# Single-residue changes in a minibinder against an NTF2 domain-containing protein

The target was an NTF2 domain-containing protein from Mesangiospermae.

Target sequence: MDPDQVAKAFVEHYYTTFDANRTGLANLYQEGSMLTFEGQKIQGSQSIVAKLTSLPFAQCQHSITTVDCQPSGPAGGMLVFVSGNLQLAGEQHALKFSQMFHLMPTPSGSFYVLNDIFRLNYA

Starting binder sequence: SSPDEEKADQARRNLAYFEVLALDLLGSVKKMPDPREKRDAILRALRFAELDDSYLSDDERRRKRETREKLEEMLREVKEEVKEAEAAEAAAR

All structures and binding outcomes described here are in silico predictions from a model, not measurements.

## 1. D24Y

The binder change D24Y was predicted to destabilize the complex, and the starting design remained the parent sequence. D24, in helix 1, had formed a salt bridge with target K51, whereas the tyrosine candidate could not be placed reliably on the target. A bulky, neutral ring was probably a poor substitute for the charge pair.

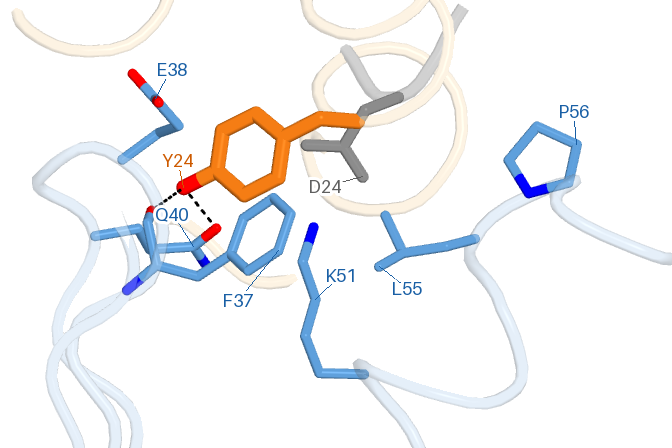
D24Y, with the old side chain in gray, the new one in orange, and target F37, E38, Q40, K51, L55 and P56 in blue. These views use one predicted model apiece and draw its polar contacts as dashes; the text goes by what most predictions agree on, which may be fewer bonds.

## 2. F48D

F48D, in binder helix 2, left predicted binding about the same and was not kept. Like phenylalanine, aspartate lay against target Y122, and it added a hydrogen bond to that residue. Binder L21 also gained contact with target L120. These gains may have offset the lost hydrophobic surface.

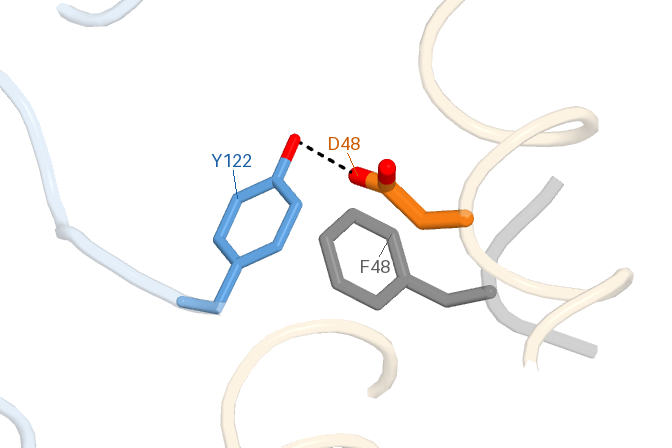
F48D beside target Y122.

## 3. E19K

The E19K candidate was predicted to bind more tightly and became the parent sequence. E19, in binder helix 1, had placed a negative charge close to target E91, while lysine formed a salt bridge with it. Turning repulsion into attraction was the likely source of the gain.

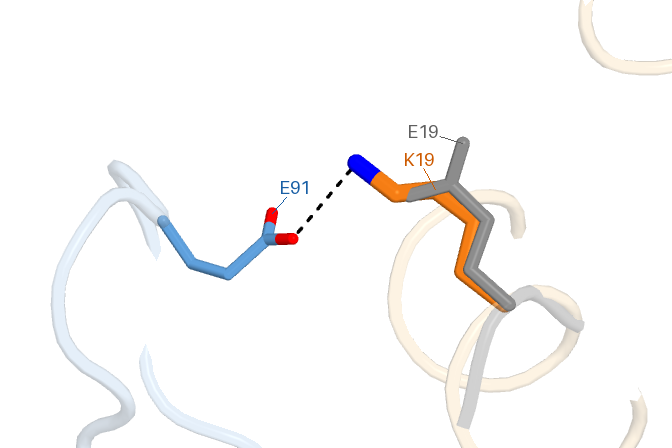
E19K beside target E91.

## 4. S28A

Predicted stability was essentially unchanged by S28A, and the parent sequence was retained. S28, in a binder loop, had only grazed target K51, and alanine made no consistent contact. The serine hydroxyl appeared to contribute little.

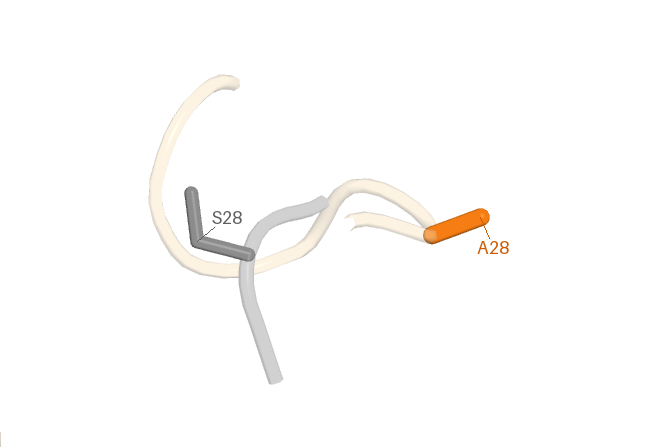
S28A, with the old binder overlaid on the new pose and no target residue near enough to be drawn.

## 5. S28Q

S28Q gave a better predicted binder and joined E19K in the parent sequence. The glutamine itself only brushed target Q40 and K51. In binder helix 2, however, E37 and A41 came to rest against Q40, and E37 gained a hydrogen bond to the backbone of target K41. The benefit may therefore have been indirect, with the longer loop side chain helping to seat the neighbouring helix.

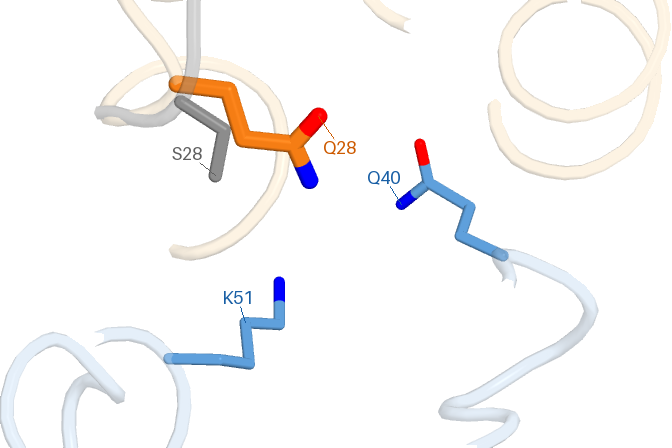
S28Q with target Q40 and K51.

## 6. Q28T

With Q28T, the binder was predicted to bind more weakly, so glutamine stayed. Threonine kept the glancing contacts with target Q40 and K51 and added one with S54. However, binder E37 lost its packing against Q40 and its hydrogen bond to the K41 backbone, and binder L21 parted from target L120. This again suggested that position 28 acted through the placement of other residues.

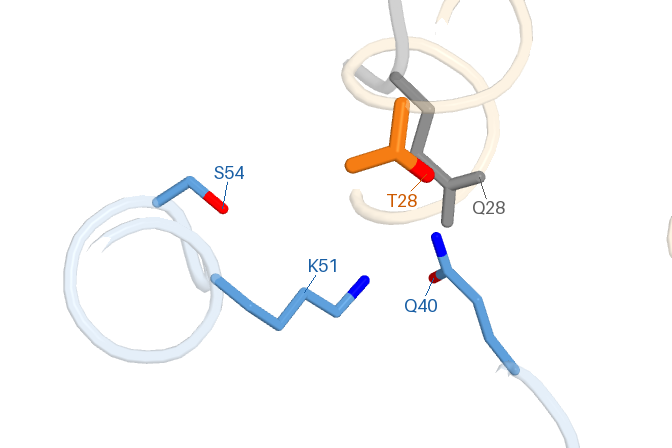
Q28T with target Q40, K51 and S54.

## 7. Y17I

Y17I, in binder helix 1, produced a poorer predicted binder and was dropped. Tyrosine had nestled against target L95, L120 and N121 and hydrogen-bonded to the backbone of K96 and N121. Isoleucine reached only L95, and binder V20, L21 and E37 also lost packing, although Q28 gained a hydrogen bond to target Q40. The site seemed to favor tyrosine's combination of a broad ring and a polar tip.

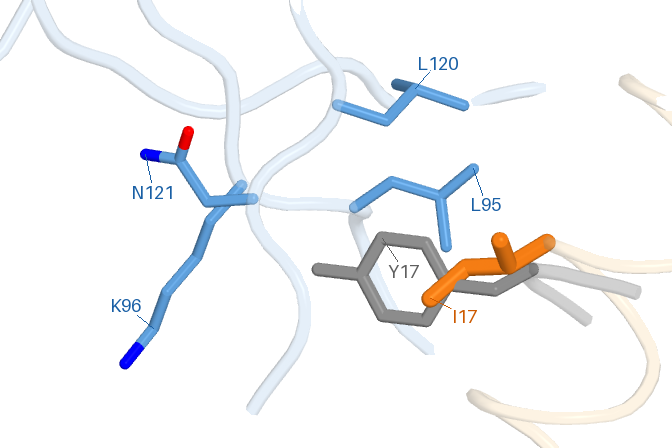
Y17I with target L95, K96, L120 and N121.

## 8. K19G

K19G was predicted to destabilize the complex severely and was rejected. It removed the binder's salt bridge with target E91, and no dependable bound arrangement emerged. Because even glutamate here had allowed a defined interface, the missing charge pair was probably not the whole cause. Flexible glycine may also have loosened helix 1.

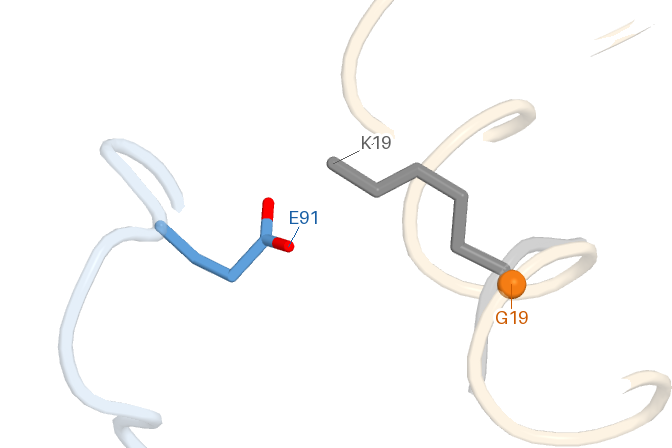
K19G beside target E91.

## 9. R13N

The R13N candidate was a far poorer predicted binder and was set aside. In binder helix 1, the long arginine had lain against target H93, whereas asparagine only skimmed H93, A94 and L95. Binder Q28 gained a hydrogen bond to target Q40, but the helix 2 contacts that had arrived with S28Q disappeared. The shorter side chain may have removed a support that held the binder in register.

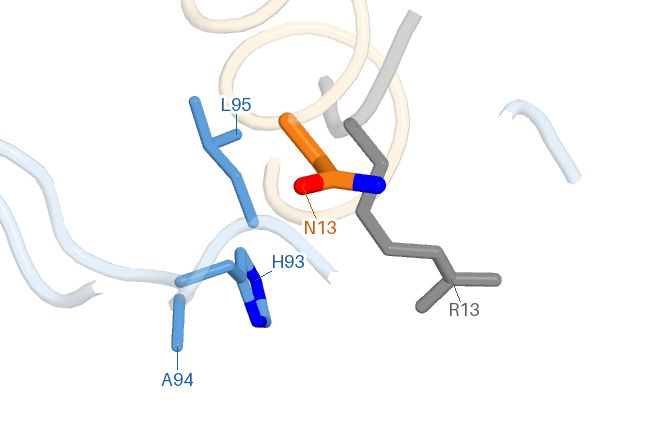
R13N with target H93, A94 and L95.

## 10. Q10D

A binder carrying Q10D in helix 1 was predicted to bind much more weakly, and the change was discarded. Neither residue touched the target consistently, so local contacts did not explain the result. Farther away, binder Q28 gained a hydrogen bond to target Q40, while binder E37 and A41 lost their packing against Q40 and E37 lost its hydrogen bond to the target K41 backbone.

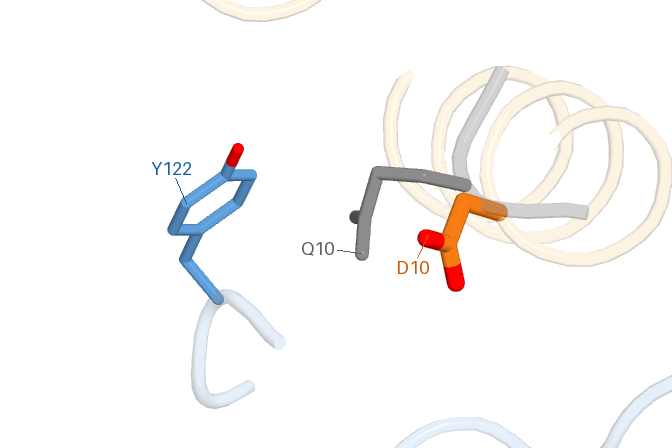
Q10D with target Y122.

## 11. N14L

Strong destabilization of the complex was predicted for N14L, which was not adopted. N14, in binder helix 1, had no persistent target partner, while leucine reached target Y122. Binder Q28 also gained a hydrogen bond to target S54, and binder R44 gained packing and a backbone hydrogen bond at target E38. Yet the E37 and A41 contacts acquired with S28Q were lost, suggesting that the new contacts came with a less favorable overall fit.

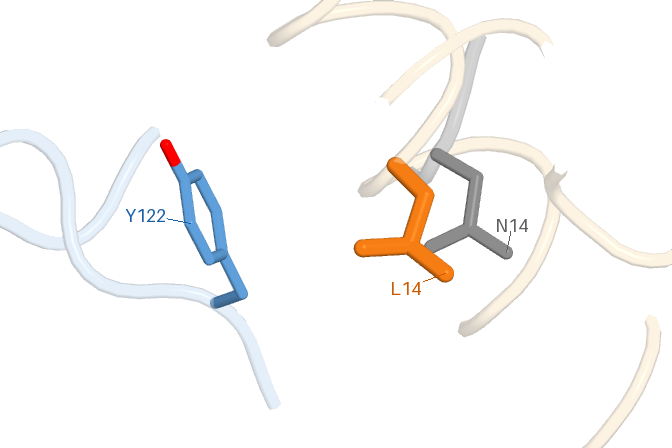
N14L beside target Y122.

## 12. A16K

A16K yielded a much poorer predicted binder, leaving the parent sequence in place. A16, in binder helix 1, had lightly touched target E91 and L95, and the lysine candidate's position on the target was uncertain. Despite the nearby negative charge of E91, there may have been too little room for a long side chain.

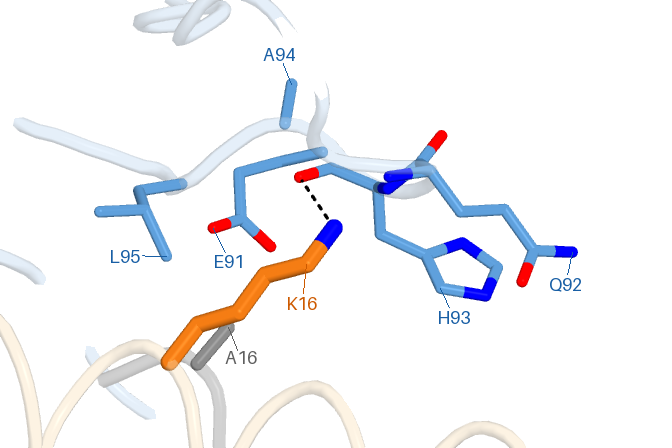
A16K with target E91, Q92, H93, A94 and L95.

## 13. E37D

E37D, in binder helix 2, was predicted to weaken binding sharply and was not carried forward. Glutamate had rested against target Q40 and engaged K41 through both a salt bridge and a backbone hydrogen bond. Aspartate maintained none of these. It has the same charge but is one methylene shorter, which pointed to reach as the requirement.

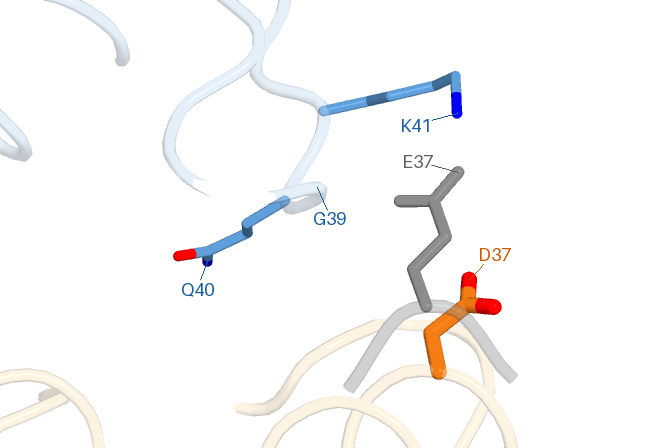
E37D with target G39, Q40 and K41.

## 14. L23N

The L23N candidate was predicted to bind about as tightly as the parent sequence, which it did not replace. Both side chains at this binder helix 1 position leaned on target P56. The contact apparently tolerated a polar residue of similar size.

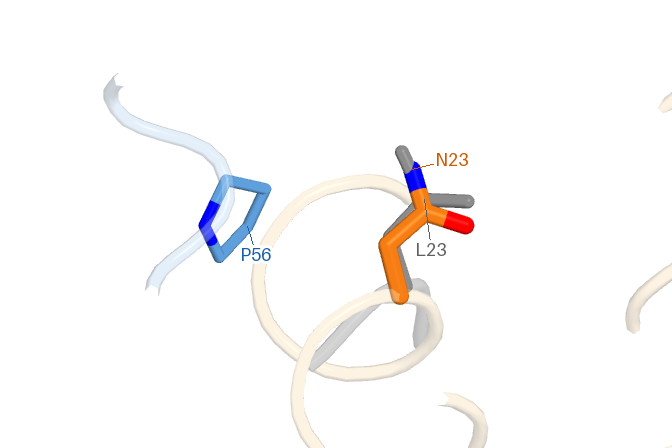
L23N beside target P56.

## 15. L21H

L21H was predicted to destabilize the complex greatly, and leucine was retained. L21, in binder helix 1, had fitted against target E38 and L120, but the histidine candidate gave no trustworthy binding geometry. A rigid, polar ring was plausibly a poor match for the nonpolar L120 side chain.

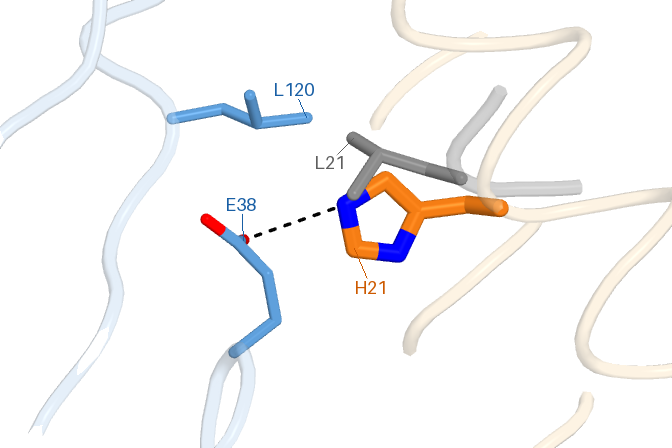
L21H with target E38 and L120.

## 16. F48L

F48L made a far better predicted binder and entered the parent sequence. Leucine preserved the packing against target Y122, and binder L21 now reached Y122 as well. The gain came despite the loss of binder A41's contact with target Q40 and binder R44's salt bridge with target E38. A smaller, still hydrophobic side chain may have let both helices close around Y122. Aspartate, tried on the starting sequence without benefit, had been smaller but charged.

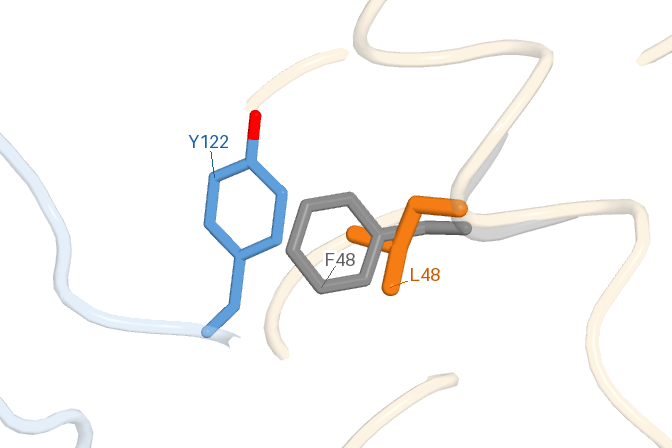
F48L beside target Y122.

## Final design and what the predictions favor

The best design carried E19K/S28Q/F48L. It was predicted to bind far more tightly than the starting design, and its interface was modelled with confidence.

Final binder sequence: SSPDEEKADQARRNLAYFKVLALDLLGQVKKMPDPREKRDAILRALRLAELDDSYLSDDERRRKRETREKLEEMLREVKEEVKEAEAAEAAAR

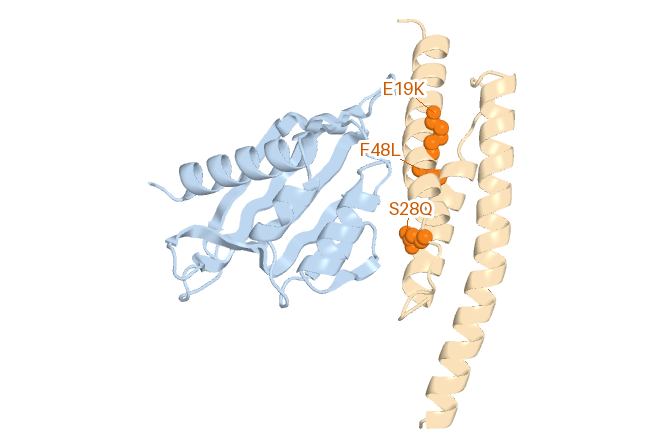
The final complex, with the target in pale blue, the binder in pale orange and the E19K/S28Q/F48L side chains as orange spheres.

The predictions favor a largely nonpolar centre, with binder Y17, V20, L21 and L48 covering target F57, L95, L120 and Y122. Tyrosine suits position 17, where it both packs and hydrogen-bonds to the target backbone, and leucine suits positions 21 and 48.

Around this centre, they favor complementary charges with enough reach: binder K19 opposite target E91, D24 opposite K51, and E37 opposite K41. They also favor a long arginine at binder position 13 against target H93, and glutamine at 28, which appears to support helix 2 indirectly. Position 23 accepts either leucine or asparagine.

In the binder, the predictions argue against shortening residues 13, 17 or 37, glycine or glutamate at 19, lysine at 16, histidine at 21, tyrosine at 24 and threonine at 28. They also disfavor Q10D and N14L, a reminder that a position without a lasting target contact is not necessarily free to change.